Q: The site on this SCP domain-containing protein from Bdelloidea combines an exposed strand edge, greasy methionines and scattered charges. How can a 63-residue minibinder satisfy backbone hydrogen bonds, cover nonpolar surface and accommodate those charges at once?

Target: MDCSKLKGMLNIDLDSSNFHEFPYLNKYLERPMQSFTPAQKKFQREMLDAHNNNRSHHCTKSLQLDDRLSRSAQDYAQRLANLNKMVHSGTKGLGENLYMMSSSDKIANVNGSKVTGAWYDEIKEYNYTQPSFSMKTGHFTQVVWKDSQRLGVGFAFSNGGRSLFIVAQYEPPGNVLGAFDKNVLPQKC

Starting binder: MDEEEEEVTLYYEDLEEYKDMDPVDLANLLMKEAEKLAKERGYDGAKIEMADHYIKAIIYNKK

In silico complex, binder last:
């Protein structure tokens, strides 16, 4: 997928820097961060728990769920659903895993453990004797990336509930070239 | 059959004739084909799951 094409299509030059010229405007526009719905919290927990279960088998510290990062992931999932597109956000400083489903029936019961499992199962293609990036394994390596500390999770429906877009974002990002051997540990715990 | 699925995974590197098609448009095309196949084989429905490098088509029975 071509992330530069998305940036060109979404290059809406909304000059938000104009808000910096009015230092007191933030006070009047400040709002509490909107809380997540029960379904969003459930999905976030499922994704987190599945990530951390897999990470523990790779001798890797648990991720922490980060509400600001989940808001970012949720907003992006909604954008993907609105555009009906599967393209990475290109957000600097974040790793990102994407997943999409469509069904002839409305999709009920979003299951974060199943989604994480699909990403993790790419381990079957990972070559520990030549640790490197591959499109076939990039979701797995991000799931278990040792230096990643925070996880944000979002999902959004489209097509009358028959399509579902899922976004996970990671900070610090994984899949850094040259760093796979120290960040993608074998299953030895 | 009653509790069985059939699935196929298609990797983008193997789909040269569709490499310029938007992935979600390709998934929608495959969804239509999967729905036809589900009907022909007596399954209840079809679904598509996709990530960066593949599309998985599934025909399934409920329950």
């Amino acid at each position: 997928m071509d992330c530069s094409k998305l940036k060109g299509m979404l290059n809406i030059d909304l000059d938000s820097s104009n808000f910096h010229e009015f230092p007191y405007l933030n006070k009047y526009l400040e709002r509490p961060m909107q809380s997540f719905t029960p379904a969003q919290k459930k999905f976030q927990r499922e994704m987190l728990d599945a990530h951390n279960n897999n990470r523990s088998h790779h001798c890797t510290k648990s991720l922490q769920l980060d509400d600001r990062l989940s808001r970012s992931a949720q907003d992006y999932a909604q954008r993907l659903a609105n555009l009906n597109k599967m393209v990475h956000s290109g957000t600097k400083g974040l790793g990102e895993n994407l997943y999409m489903m469509s069904s002839s029936d409305k999709i009920a019961n979003v299951n974060g453990s199943k989604v994480t499992g699909a990403w993790y199962d790419e381990i079957k293609e990972y070559n520990y004797t030549q640790p490197s990036f591959s499109m076939k394994t990039g979701h797995f390596t991000q799931v278990v990336w040792k230096d990643s500390q925070r996880l944000g999770v979002g999902f959004a429906f489209s097509n009358g509930g028959r399509s579902l877009f899922i976004v996970a974002q990671y900070e610090p990002p994984g899949n850094v070239l040259g760093a796979f051997d120290k960040n993608v540990l074998p299953q030895k715990c | 059959m009653d509790e069985e699925e059939e699935e196929v995974t298609l990797y983008y590197e193997d789909l040269e004739e569709y490499k310029d098609m938007d992935p979600v448009d390709l998934a929608n095309l495959l969804m239509k084909e999967a729905e036809k196949l589900a009907k022909e084989r007596g399954y209840d429905g079809a679904k598509i799951e996709m990530a960066d490098h593949y599309i998985k088509a599934i025909i399934y029975n409920k329950k």

A: It starts by pairing its second strand with the target's, with Ala46, Ile48 and Met50 bonding to the backbone of target Ser104, Ser102 and Met100. Its helix and loops cover the flanks. All structures and binding outcomes here are computer predictions, not measurements.

Q: Which binds more strongly, the starting baseline or a mutant changing binder Glu7 to Ser?

A: Neither; they are predicted to be about equivalent. Both side chains, on the first strand, lack steady target contact. The baseline stays.

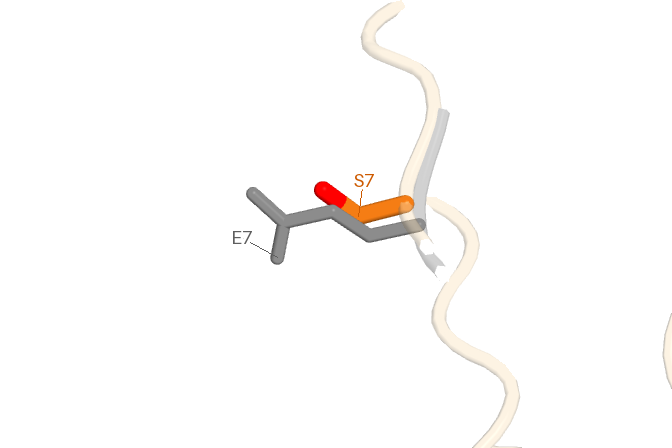
Glu7 to Ser, with no target residue near enough to draw; close-ups show old side chains gray, new ones orange and target residues blue. These views use one predicted model apiece and draw its polar contacts as dashes; the text goes by what most predictions agree on, which may be fewer bonds.

Q: What happens to binding with Ile48 to Tyr?

A: Predicted binding stays put, so the edit is dropped. The tyrosine keeps the backbone bond to target Ser102 and adds packing against Met100 and Ser102, apparently to little benefit.

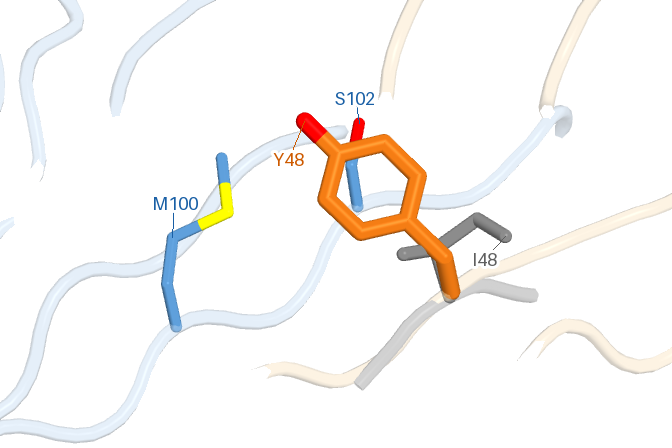
Ile48 to Tyr, with target Met100 and Ser102.

Q: In what direction, if any, does Glu49 to Asp move binding?

A: Downward, in the model, with no reliable placement of the binder. From the pairing strand, Glu49 hydrogen-bonds to target Tyr99 and lies against Tyr99 and Met101. Aspartate keeps the charge but is one carbon shorter, so reach probably matters.

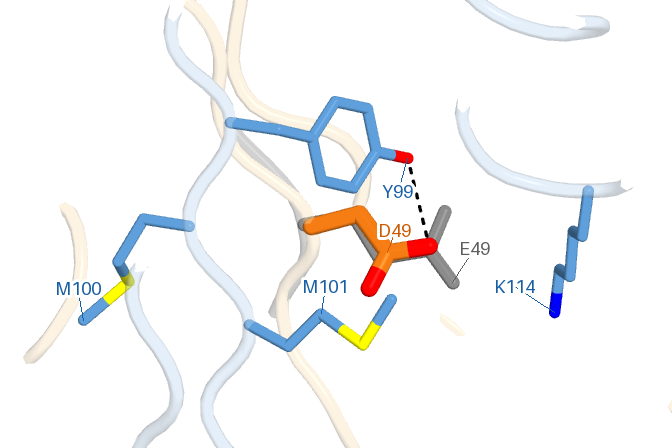
Glu49 to Asp, with target Tyr99, Met101 and Lys114.

Q: What does Glu49 to Ile with Asp52 to Glu do to affinity?

A: It lowers predicted affinity and leaves the docking uncertain. Isoleucine cannot make the hydrogen bond to target Tyr99, a plausible cause. But loop residue Asp52, which bonds to target His88 and His139, changes too, so the effects are entangled.

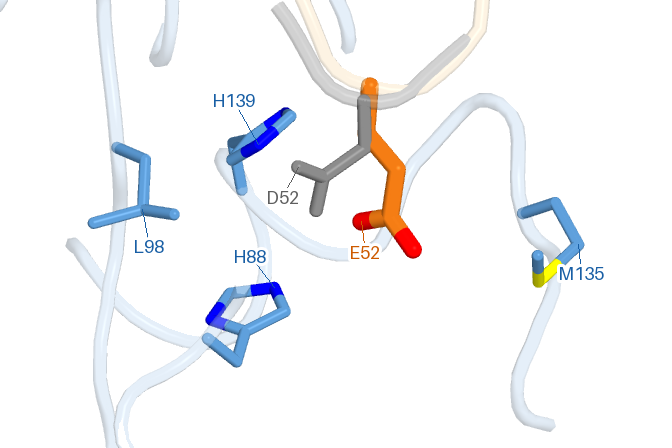
Asp52 to Glu, with target His88 and His139.

Q: Could Met31 to Leu, Met50 to Ile, Asp52 to Glu and Tyr60 to Leu cost some grip?

A: Yes, the predicted grip loosens sharply, and no dependable complex emerges. In the baseline, Met31 rests on target Ser103 and Ser104, Met50 on Met86 and Met100, and Tyr60 bonds to Ser103 and Asp105. With the histidine-binding loop also altered, no single edit can be blamed.

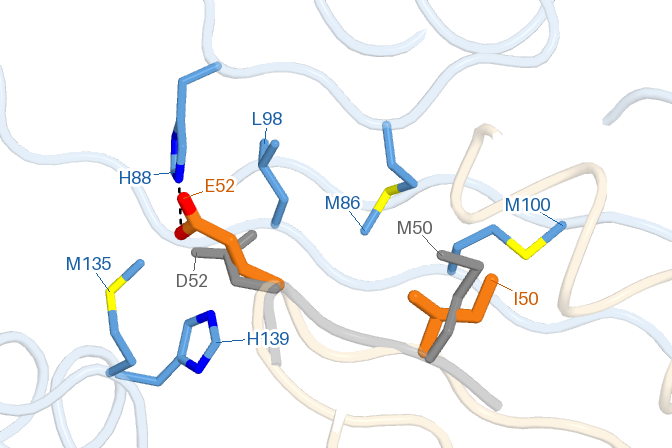
Asp52 to Glu and Met50 to Ile, with target Met86, His88, Met100 and His139.

Q: Would Glu49 to Arg with Lys62 to Glu be an upgrade?

A: No, a large predicted downgrade, without a trustworthy binding geometry. Both charges flip. Arg49 may be repelled by target Lys114, while Glu62 puts an acid where lysine formed a salt bridge with target Asp105.

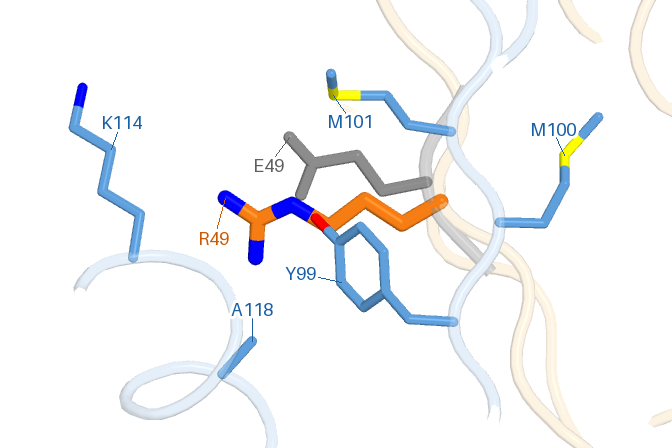
Glu49 to Arg, with target Tyr99, Met101 and Lys114.

Q: How does a mutant with Val24 to Thr, Lys47 to Ser, Tyr54 to Gln and Lys62 to Asn rank against the baseline?

A: They look equivalent in the predictions, so the baseline stands. Thr24, on the helix, trades packing on target Asn84 and Met86 for a bond to the Met86 backbone. Ser47 removes a positive charge near target Lys114, Asn62 gives up the Asp105 salt bridge, and position 54 remains peripheral. Gains and losses may cancel.

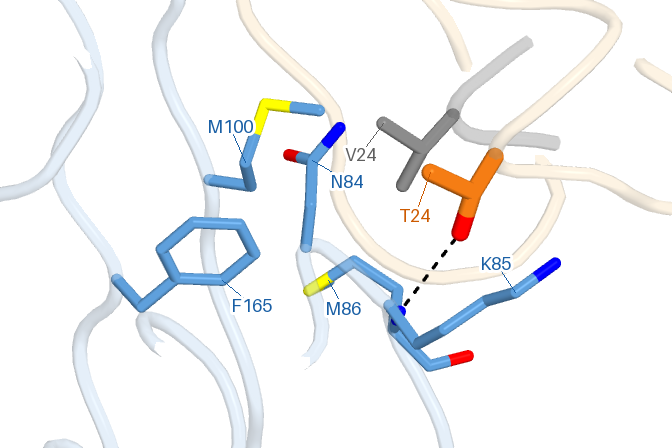
Val24 to Thr, with target Asn84, Lys85 and Met86.

Q: What becomes of binding with Met50 to Ile and His53 to Glu?

A: Predicted binding falls steeply, and the binder finds no convincing position. Branched isoleucine may fit between the target's methionines less well than flexible Met50. His53, in the loop, bonds to the target Met135 backbone and touches Glu122, which could repel a glutamate. Either edit could be responsible.

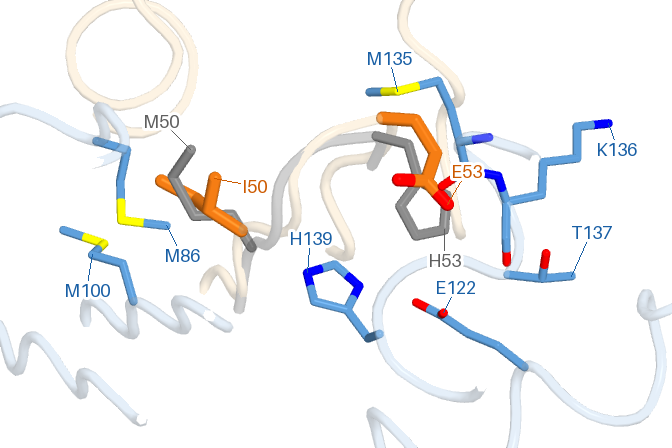
His53 to Glu and Met50 to Ile, with target Met86, Met100, Glu122 and Met135.

Q: Which way, if any, does Met31 to Leu alone move binding?

A: Far upward, by prediction, making this the new baseline. The helix residue's packing shifts from target Ser103 and Ser104 to Ser102 and Ser103, and binder Asn28 gains a hydrogen bond to Ser102. Compact leucine may seat the helix better against the strand. Its earlier companions evidently masked the benefit.

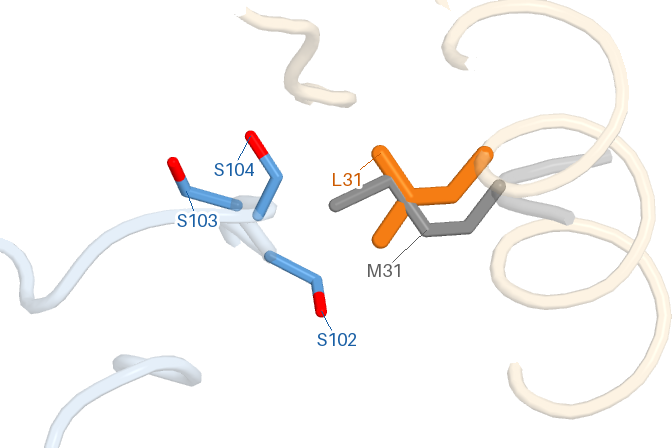
Met31 to Leu, with target Ser102, Ser103 and Ser104.

Q: What do Tyr12 to Arg, Lys47 to Ala, Tyr54 to Arg and Tyr60 to Phe do to affinity?

A: They raise predicted affinity, and all four carry forward. On the third strand, Arg54 replaces glancing contacts with a salt bridge to target Glu122 and a bond to the Ala118 backbone. Ala47 removes the like charge near target Lys114. Phe60 loses tyrosine's hydrogen bonds, and position 12 still makes no steady contact. Arg54 is a plausible contributor, but none is isolated.

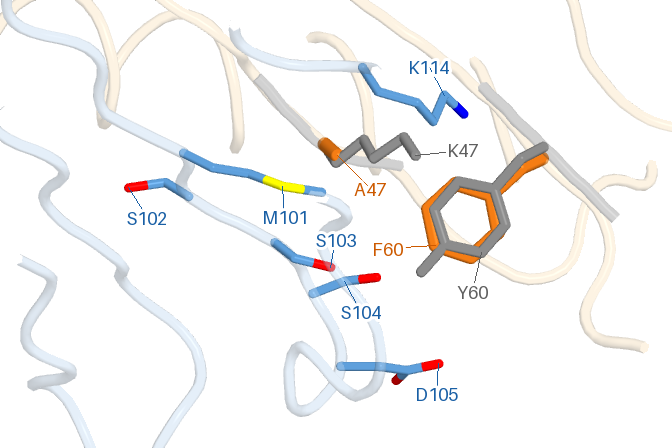
Lys47 to Ala and Tyr60 to Phe, with target Ser103, Asp105 and Lys114.

Q: Could Asp22 to Asn, Glu35 to Asp, His53 to Tyr and Phe60 to Leu weaken the hold?

A: Yes, the modelled hold weakens greatly. Neutral Asn22 loses the salt bridge to target Lys85, Tyr53 loses the bond to the Met135 backbone, and binder Lys62 parts from target Asp105. Position 60 still only grazes the target. Asp35's new bond to Ser104 apparently cannot compensate.

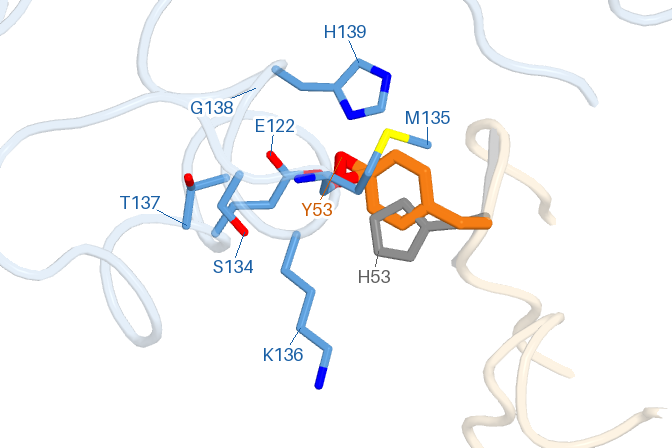
His53 to Tyr, with target Met135 and Lys136.

Q: Suppose Leu31 to Lys, Asp52 to Asn, Arg54 to Glu and Lys62 to Arg are swapped in. An upgrade?

A: No, a predicted downgrade. Lys31 adds hydrogen bonds to target Ser102 and Ser103, though confining a charge there may be costly. Glu54 forfeits the Glu122 salt bridge and Ala118 bond. Asn52 bonds to the Met135 backbone as binder His53 lets go, and Arg62 keeps the Asp105 bridge. New hydrogen bonds do not guarantee a gain.

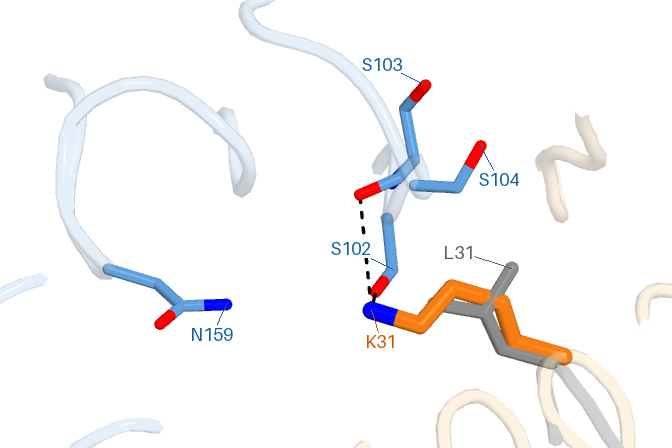
Leu31 to Lys, with target Ser102, Ser103 and Ser104.

Q: Which binds more strongly, the baseline or Asn28 to Gln?

A: Neither stands out in the predictions, so Asn28 stays. Both amides reach from the helix to bond with target Ser102, suggesting that either length serves.

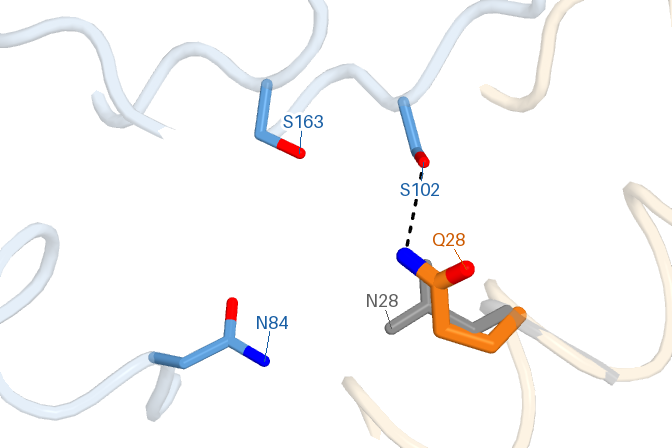
Asn28 to Gln, with target Ser102.

Q: What happens to binding with Ala51 to Gln?

A: Predicted binding increases, and the edit joins the baseline. Alanine, at the end of the pairing strand, only skims the target. Glutamine packs against target Ala118 and Trp119 and bonds to Glu122 and the Ala118 backbone. It seems to fill unused space with suitable polar groups, although binder Asp22 loses its salt bridge.

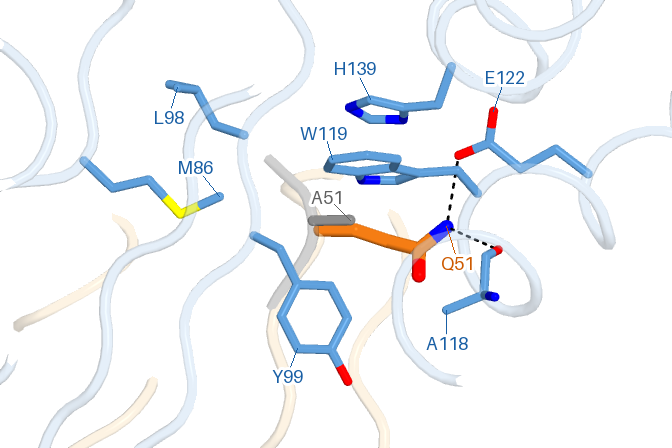
Ala51 to Gln, with target Ala118, Trp119 and Glu122.

Q: In what direction, if any, do Pro23 to Asn and Asp52 to Glu move binding?

A: Upward, in the model, and both are kept. Asn23, on the helix, retains contact with target Met86 and adds a bond to its backbone, which proline cannot donate. Asp52 has by now slipped away from target His88 and His139, and the longer glutamate bonds to both. The credit cannot be divided, but Glu52's earlier poor showings may reflect its companions or that different baseline.

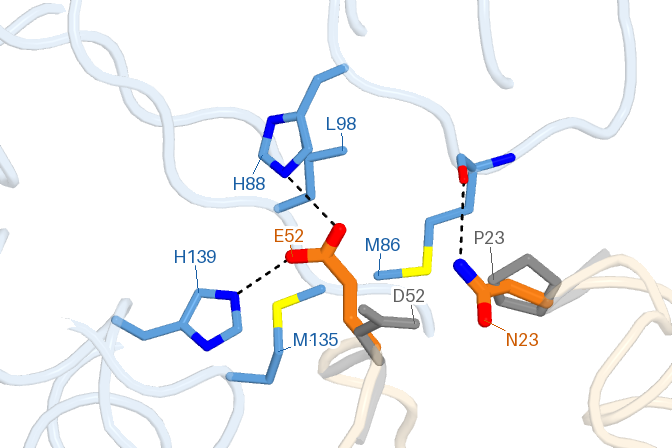
Asp52 to Glu and Pro23 to Asn, with target Met86, His88 and His139.

Q: Which design is best overall?

A: That mutant, which has a confidently modelled interface and is predicted to bind far better than the start.

Best binder: MDEEEEEVTLYREDLEEYKDMDNVDLANLLLKEAEKLAKERGYDGAAIEMQEHRIKAIIFNKK

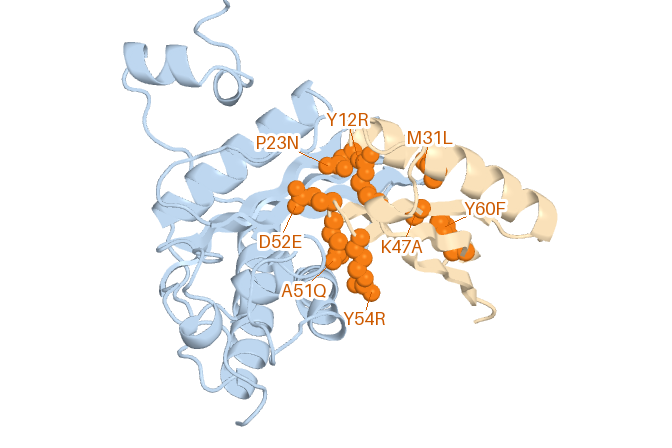
The whole final complex, with the target pale blue, the binder pale orange and side chains that differ from the start as orange spheres.

Q: So what does this target want from a binder?

A: The predictions favor backbone pairing through binder positions 46, 48 and 50, with nonpolar cover alongside: Val24 and Met50 on target Met86 and Met100, and Leu31 against Ser102 and Ser103. Leu31 and Gln51, a long amide reaching target Ala118 and Glu122, are the gains shown by single edits.

They also favor a full-length acid at 49, which in the best design meets target Tyr99 and Lys114. With less certainty, they support glutamate at 52 for the histidines, a hydrogen-bond donor at 23, a small neutral residue at 47, and arginine at 54 facing the target's acids, Asp121 in the best design.

They argue against shortening Glu49. Its other replacements, isoleucine at 50, lysine at 31, glutamate at 54, leucine at 60 and substitutes for His53 also look best avoided, though those appear only in combinations.